Designing an antibody against the phosphocarrier protein HPr

The target is HPr from Actinomycetes: MTATRTVTIADPQGLHARPAADFVTASRDFECDLEIQVGDKSGNCKSLLSVLKLGIAHGTLVTLQATGADEERAVTELAELLGHQVQGTSSP

The starting antibody Fv, with its heavy chain (HC) and light chain (LC) each numbered sequentially: VH: EVQLVESGGGLVKPGGSLKLSCAASGFDISDYYLSWVRQTPEKRLEWVAMISVVKDRKYYPDSVKGRFTISRDNAKNTLYLQMSSLRSEDTAMYYCARVYQPFTFSYWGQGTLVTVSS VL: DIQMTQSPASQSASLGESVTITCLASQTVGRYLAWYQQKPGKSPQLLIYAADYLYDGVPSRFSGSGSGTKFSFKISSLQAEDFVSYYCQQSGGSRPTFGGGTKLEIK

Co-folded model of the target and the binder:
């Protein structure tokens, strides 16, 4: 029911001012509910204040969570926007 | 200091109902995913419910879906688990937990015991 | 659901030794694997998340590794307080599931 992606923030400035605004704008284009988690703190991806409040720095591990019709597309596209997706698995 | 204190456990007959509470302190529950996790007498850990931050979306495994309802009252800083149609296999220590990324459990209460027995 | 097979179920070891505990997932869980410690009579405590990230305040003698279906948890230089139970937990599927646990006993 929920799509999830964990990524490391690639932007050298983290998610501040302009990178945060770009992320929120992209998030608002999706129909699903979108949350970003850092540790135990969660914020609404569609709220600039919520995202800025998290204080997300470069290299921070974050988790995106999406629930709704476009949930898988949302986490895929937003994870690419944020940076390097944390990949755990492949067969060699 | 983050604390989670469960209450409301007890002995109940099969088919019965029980409502568990989890009083939170040291943080505002409205900003966090919260969960119930239970531990059986055989020491097996089982996730039983989770509630999201946005729109209080509720998630359950099939073993309890339709019988258990997670909810919270942000004004009271309290999480709840309403259990109905209880079965002997629901006998367990019930913990409330604060969720950490990615869907792991960072803070746990001390638990409340639910025993379902004739 | 994704089944987690945790081994061994119990392990004896001496102070100062190192031990390794393994979890196998029935399907890939990516890196979405956590490790918990549980002392007798207490609730579980998070040690490691996302396969190898150490939770805040956890001593560096604890470590995790792996991805996909096979994960390892290692305790280096065992101390007296480490002889308790350990659980893995996946979050790569739609529903979190736990391994069966490992009880670590002092020799």
């Amino acid at each position: 029911m929920t799509a999830t992606r964990t990524v490391t923030i690639a932007d050298p400035q983290g998610l501040h001012a302009r990178p945060a605004a770009d992320f929120v704008t992209a998030s608002r284009d999706f129909e699903c509910d979108l949350e970003i988690q850092v540790g135990d703190k969660s914020g609404n991806c569609k709220s600039l204040l919520s995202v800025l409040k998290l204080g997300i720095a470069h290299g921070t591990l974050v988790t995106l969570q999406a629930t709704g019709a476009d949930e898988e597309r949302a986490v895929t596209e937003l994870a690419e926007l944020l940076g390097h997706q944390v990949q755990g698995t492949s067969s060699p | 200091e983050v604390q989670l204190v469960e209450s409301g456990g007890g002995l109940v007959k099969p088919g019965g109902s029980l409502k568990l509470s989890c009083a939170a302190s040291g943080f505002d529950i409205s900003d966090y995913y919260l969960s119930w996790v239970r531990q059986t007498p055989e020491k097996r850990l089982e996730w039983v419910a989770m509630i999201s931050v946005v729109k209080d979306r509720k998630y359950y495994p099939d073993s309890v879906k339709g019988r258990f309802t997670i909810s919270r009252d942000n004004a009271k800083n309290t999480l709840y688990l309403q259990m109905s149609s209880l079965r002997s296999e629901d006998t367990a220590m019930y913990y409330c937990a604060r969720v950490y990324q990615p869907f792991t459990f960072s803070y746990w209460g001390q638990g409340t015991l639910v025993t379902v027995s004739s | 659901d994704i089944q987690m097979t945790q081994s061994p179920a119990s392990q004896s070891a001496s102070l100062g030794e190192s031990v390794t505990i393994t979890c196998l997932a029935s399907q890939t869980v990516g890196r979405y694997l956590a490790w918990y410690q549980q002392k007798p009579g207490k609730s579980p405590q998070l040690l490691i998340y996302a396969a190898d990230y150490l939770y805040d305040g956890v001593p560096s003698r604890f470590s995790g590794s792996g991805s996909g279906t096979k994960f390892s948890f290692k305790i280096s230089s065992l101390q007296a307080e480490d002889f308790v139970s350990y659980y893995c937990q996946q979050s790569g599927g739609s529903r979190p599931t736990f391994g069966g646990g490992t009880k670590l006993e002092i020799k």

Every structure described here, and every gain, loss or lack of change in affinity, is a computational estimate rather than a measurement.

1. What happens with HC K55L, in CDR-H2, where the lysine rests against target D33 and forms a salt bridge with it? The mutation is expected to reduce affinity, so the starting design remains the parent sequence. Leucine only grazes D33, and HC V53 loses a backbone hydrogen bond to target E35. This acidic patch probably needs a positive partner, which a hydrocarbon side chain cannot provide.

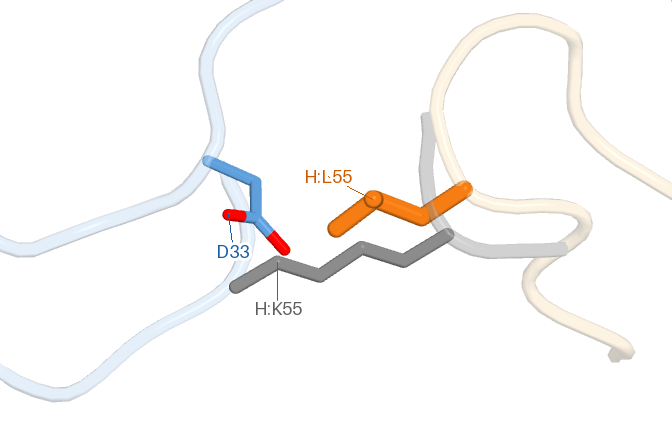
HC K55L beside target D33, with the old side chain in gray, the new one in orange and the target in blue. In every panel, a dashed line is a polar contact in that particular model; the text goes by what most predictions agree on, which may be fewer bonds.

2. HC R98, in CDR-H3, also makes a salt bridge, to target D40; how does HC R98H fare? It is predicted to be tolerated, with no gain, and the parent sequence stays. Histidine hydrogen-bonds to D40, while HC S106 stops doing so. A polar partner seems sufficient here, even without a full charge.

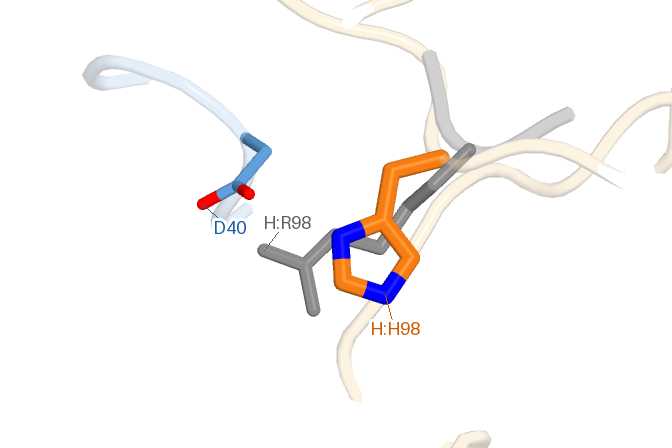
HC R98H with target D40.

3. What comes of HC V99Y, which enlarges a CDR-H3 residue that only brushes target Q37 and D40? Little change in affinity is expected, and the mutation is not kept. Tyrosine lies against Q37 and hydrogen-bonds to it, but HC F103 loses contact with target T4 and Q65. The gains and losses may simply cancel.

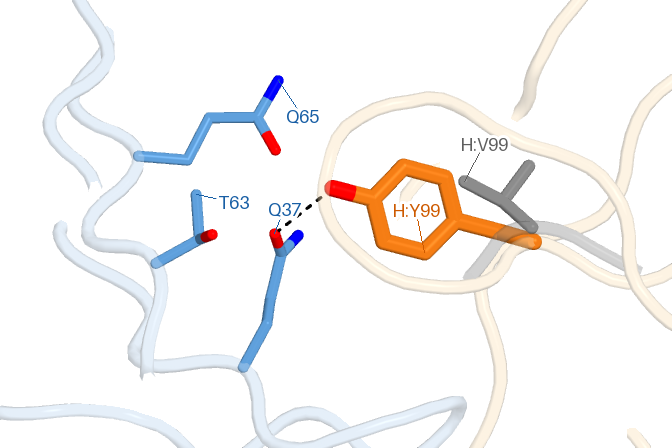
HC V99Y with target Q37, T63 and Q65.

4. Next door, HC Y100 lies against the target loop residues G39 and D40; what does HC Y100H do? This candidate is expected to enhance affinity and becomes the parent sequence. Histidine touches the same residues, so the contacts do not explain the gain. A smaller polar ring may be a better match for this acidic loop.

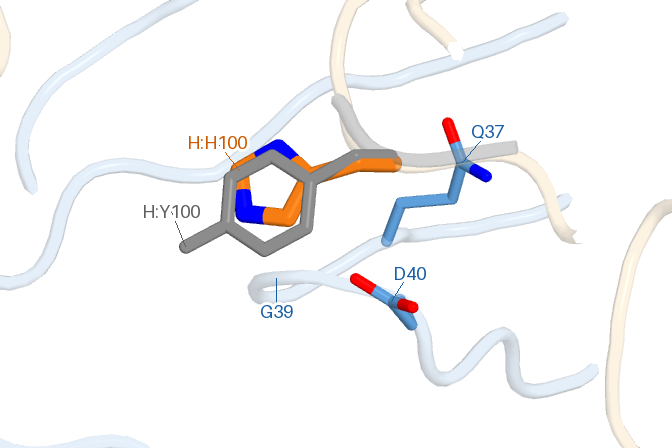
HC Y100H with target Q37, G39 and D40.

5. How does HC Y32F affect CDR-H1, where the tyrosine sits against target D40 and K41? The mutation is predicted to be damaging and is dropped. Phenylalanine keeps both contacts, leaving no obvious structural cause. One possibility is that these charged neighbors favor a side chain bearing a hydroxyl.

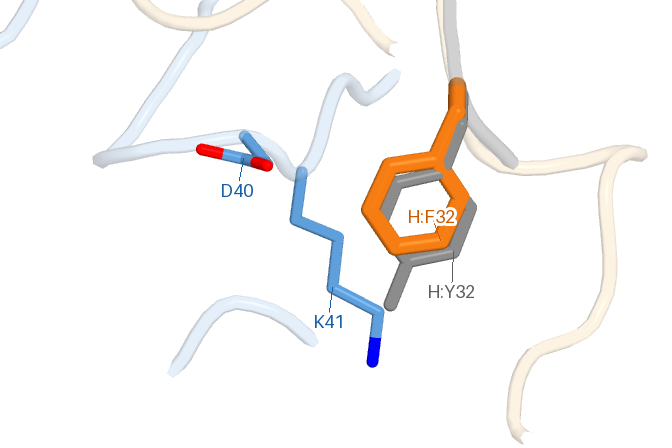
HC Y32F with target D40 and K41.

6. What about HC K55A + HC P102F + LC Y32F? The lysine pairs with target D33, the CDR-H3 proline lightly touches target T6 and T63, and the CDR-L1 tyrosine rests on T6 and hydrogen-bonds to its backbone. The combination is expected to reduce affinity sharply and is discarded. No reliable bound arrangement emerges, so new contacts cannot be described. Lost polar interactions and crowding by the ring at HC 102 are plausible causes, but cannot be separated.

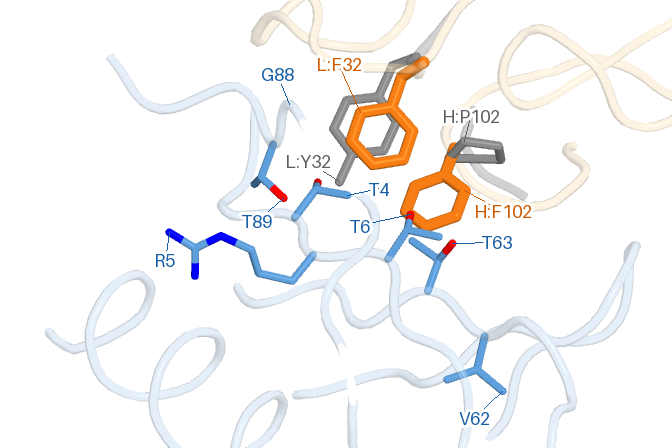
LC Y32F and HC P102F, overlaid on the earlier design's pose, with target T4, R5, T6, V62, T63, G88 and T89.

7. Does LC T28S matter, at a CDR-L1 position with no lasting target contact? It is predicted to be tolerated, and the parent sequence is unchanged. Serine also stays clear of HPr, so the missing methyl group probably has little to influence.

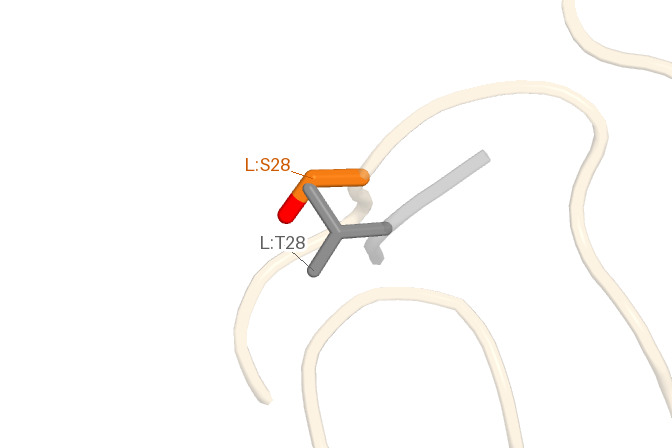
LC T28S, with no target residue close enough to show.

8. HC F103, in CDR-H3, leans on Q65 in a target strand; what follows from HC F103N? The change is predicted to be advantageous and joins HC Y100H in the parent sequence. Asparagine hydrogen-bonds to Q65, while HC Y33 gives up its own bond to that residue. An amide can both donate and accept hydrogen bonds, which likely suits this polar surface better than a phenyl ring does.

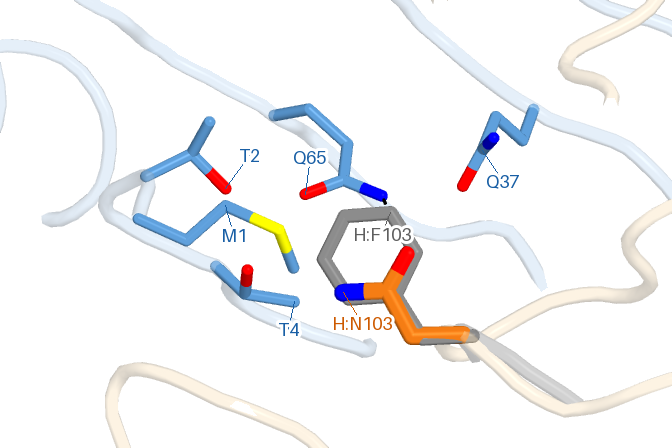
HC F103N with target M1, T2, T4, Q37 and Q65.

9. What is the effect of HC V99K + HC Y107H + LC G30N? All three original residues make only glancing contact: the valine with target G39 and D40, the tyrosine with D40, and the CDR-L1 glycine with target Q87 and G88. This candidate is predicted to be severely damaging and is set aside. HC K99 hydrogen-bonds to target Q65 and HC H107 to D40, while LC N30 finds no steady partner. Meanwhile, HC N103 loses its bond to Q65, and HC D31 loses its backbone pairing with target S42. The new bonds may come at the expense of better ones, though no single mutation can be blamed.

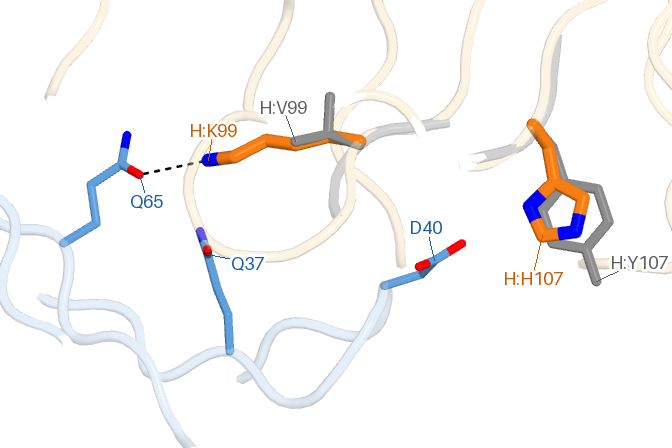
HC V99K and HC Y107H with target Q37, D40 and Q65.

10. In CDR-H2, HC Y59 touches target M1 and T2 and hydrogen-bonds to target T67; what does HC Y59R bring? Affinity is expected to stay about level, so tyrosine remains. Arginine retains only the T2 contact, suggesting that the bond to T67 contributes little.

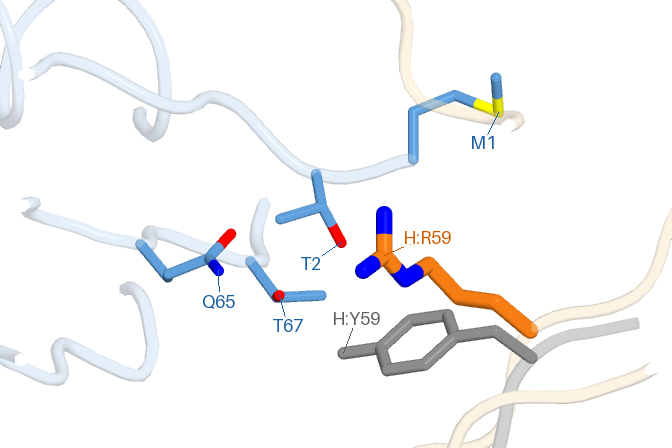
HC Y59R with target M1, T2, Q65 and T67.

11. How does HC Y32S + HC Y33T + LC V29I turn out? In CDR-H1, Y32 lies against target D40 and K41, while Y33 contacts target S42 and hydrogen-bonds to target E35; the LC valine has no steady contact. Together the mutations are expected to enhance affinity, and all three enter the parent sequence. HC S32 hydrogen-bonds to the D40 backbone, HC T33 keeps the bond to E35, and LC I29 remains off the interface. HC S52 gains a bond to E35 and HC V53 settles against E35 and target G43, although HC R98 loses its salt bridge. Smaller hydroxyl-bearing residues may let the loops fit more closely, but the credit belongs to the set.

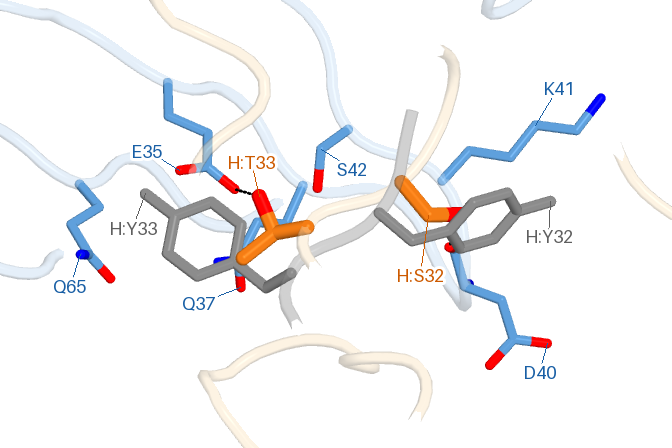
HC Y33T and HC Y32S with target E35, Q37, D40, K41, S42 and Q65.

12. What results from HC Y59T + HC S106G + LC S94K, where the tyrosine contacts target T2 and T67, the HC serine hydrogen-bonds to target D40, and the CDR-L3 serine touches target M1? The trio is predicted to be tolerated but is not adopted. HC T59 loses steady contact, HC G106 barely reaches D40, and LC K94 still touches M1. A restored HC R98 salt bridge and a new LC Y55 hydrogen bond, both to D40, may compensate.

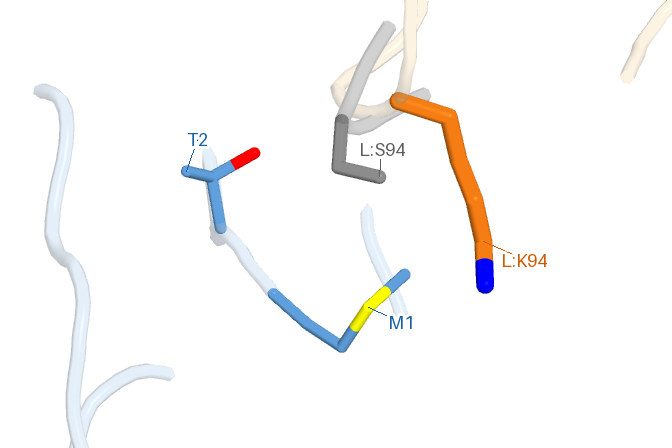
LC S94K with target M1 and T2.

13. And HC D56S + HC H100Y + HC Q101V? The aspartate has no steady partner, and the histidine rests on target G39 and D40. The glutamine contacts target Q37, L61 and V62, pairs backbone to backbone with G39, and hydrogen-bonds to the L61 backbone and to both the backbone and side chain of target T63. A large drop in affinity is expected, so the parent sequence stands. HC S56 stays unengaged and HC Y100 keeps the loop contacts. HC V101 holds on to G39 but loses the bonds to L61 and T63. That loss is a likely cause, though the candidate also undoes the earlier gain at HC 100.

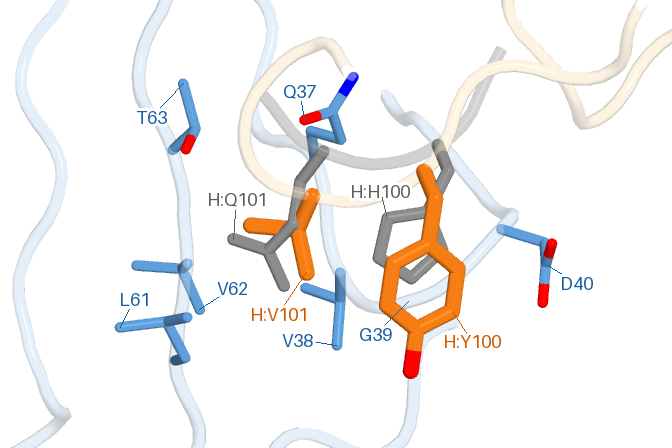
HC Q101V and HC H100Y with target Q37, V38, G39, D40, L61, V62 and T63.

14. What does LC Y49Q do at a framework position that just skims target L61? It is predicted to be strongly damaging and is not retained. Glutamine makes no steady contact, and both HC Q101 and LC Y53 lose their packing against L61. The tyrosine ring may support these neighbors, an indirect role that its own light contact would conceal.

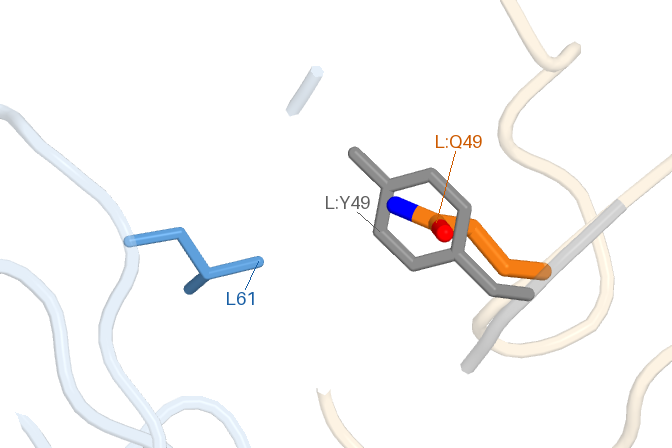
LC Y49Q with target L61.

15. What happens when HC Q101V is made alone, replacing the glutamine that hydrogen-bonds to target G39, L61 and T63? It is expected to reduce affinity greatly, and glutamine stays. Valine sits against target Q37, V38, G39 and T63 without any of those bonds. This mutation could by itself account for the loss in candidate 13, probably because a short, nonpolar branch cannot replace the amide's bonds to the target strand.

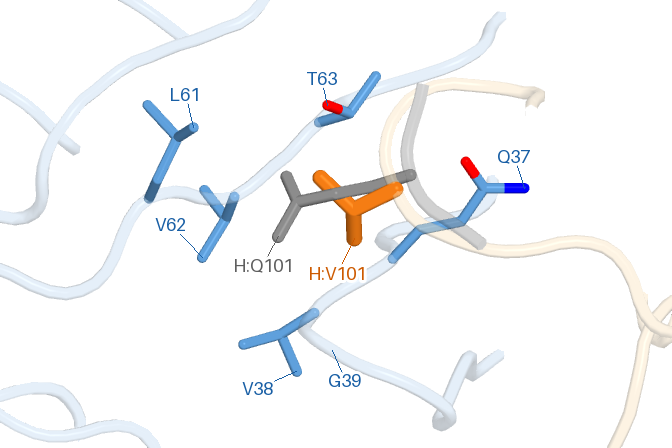
HC Q101V with target Q37, V38, G39, L61, V62 and T63.

16. Does LC D52N make a difference, at a CDR-L2 residue with no persistent target contact? The prediction is that it is tolerated without benefit, and it is not kept. Asparagine likewise stays off the target, so the charge here seems unimportant.

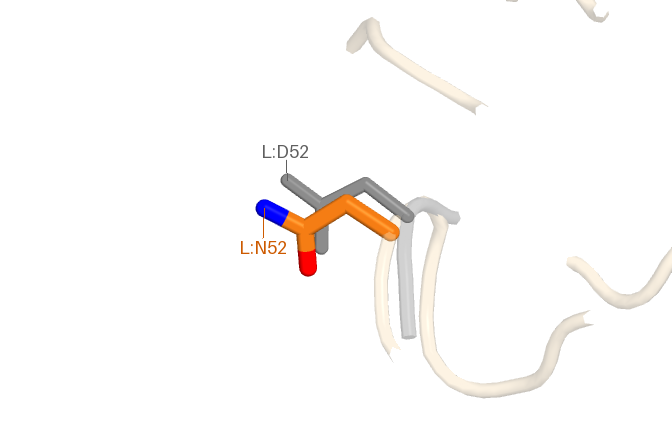
LC D52N, with no target residue near enough to show.

The best design is candidate 11, carrying HC Y32S + HC Y33T + HC Y100H + HC F103N + LC V29I. It has a confidently modelled interface and is predicted to bind far better than the starting antibody.

Its sequence is: VH: EVQLVESGGGLVKPGGSLKLSCAASGFDISDSTLSWVRQTPEKRLEWVAMISVVKDRKYYPDSVKGRFTISRDNAKNTLYLQMSSLRSEDTAMYYCARVHQPNTFSYWGQGTLVTVSS VL: DIQMTQSPASQSASLGESVTITCLASQTIGRYLAWYQQKPGKSPQLLIYAADYLYDGVPSRFSGSGSGTKFSFKISSLQAEDFVSYYCQQSGGSRPTFGGGTKLEIK

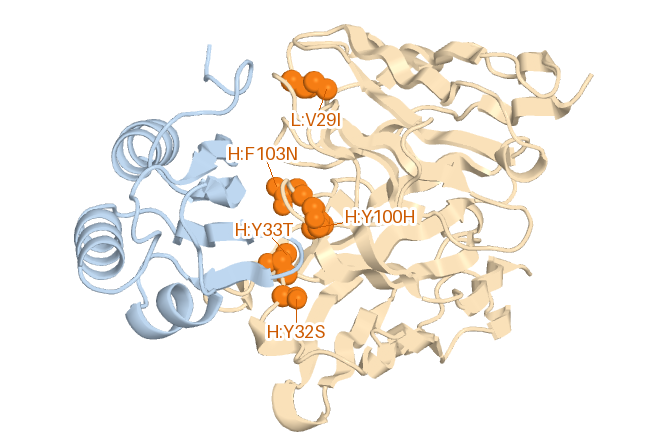
The final complex, with the target in pale blue, the antibody in pale orange and the side chains that differ from the start as orange spheres.

Against HPr, the predictions favor a largely polar interface carried by the heavy chain. In CDR-H3, they favor glutamine at HC 101 bonding to target L61 and T63, asparagine at HC 103 bonding to target Q37 and Q65, and histidine at HC 100 against target G39 and D40. Target D33 is best met by a positive residue at HC 55, alongside HC R57. Small hydroxyl-bearing residues at HC 32 and 33, tested only together and with LC V29I, suit target D40 and E35. Tyrosine is favored at LC 49, apparently to support the packing around target L61.

There is more freedom at HC 59, LC 28 and LC 52, and histidine can stand in at HC 98. The predictions argue against nonpolar replacements at HC 32, 55 and 101, against losing the ring at LC 49, and against assuming that a new hydrogen bond helps when existing ones are lost alongside it.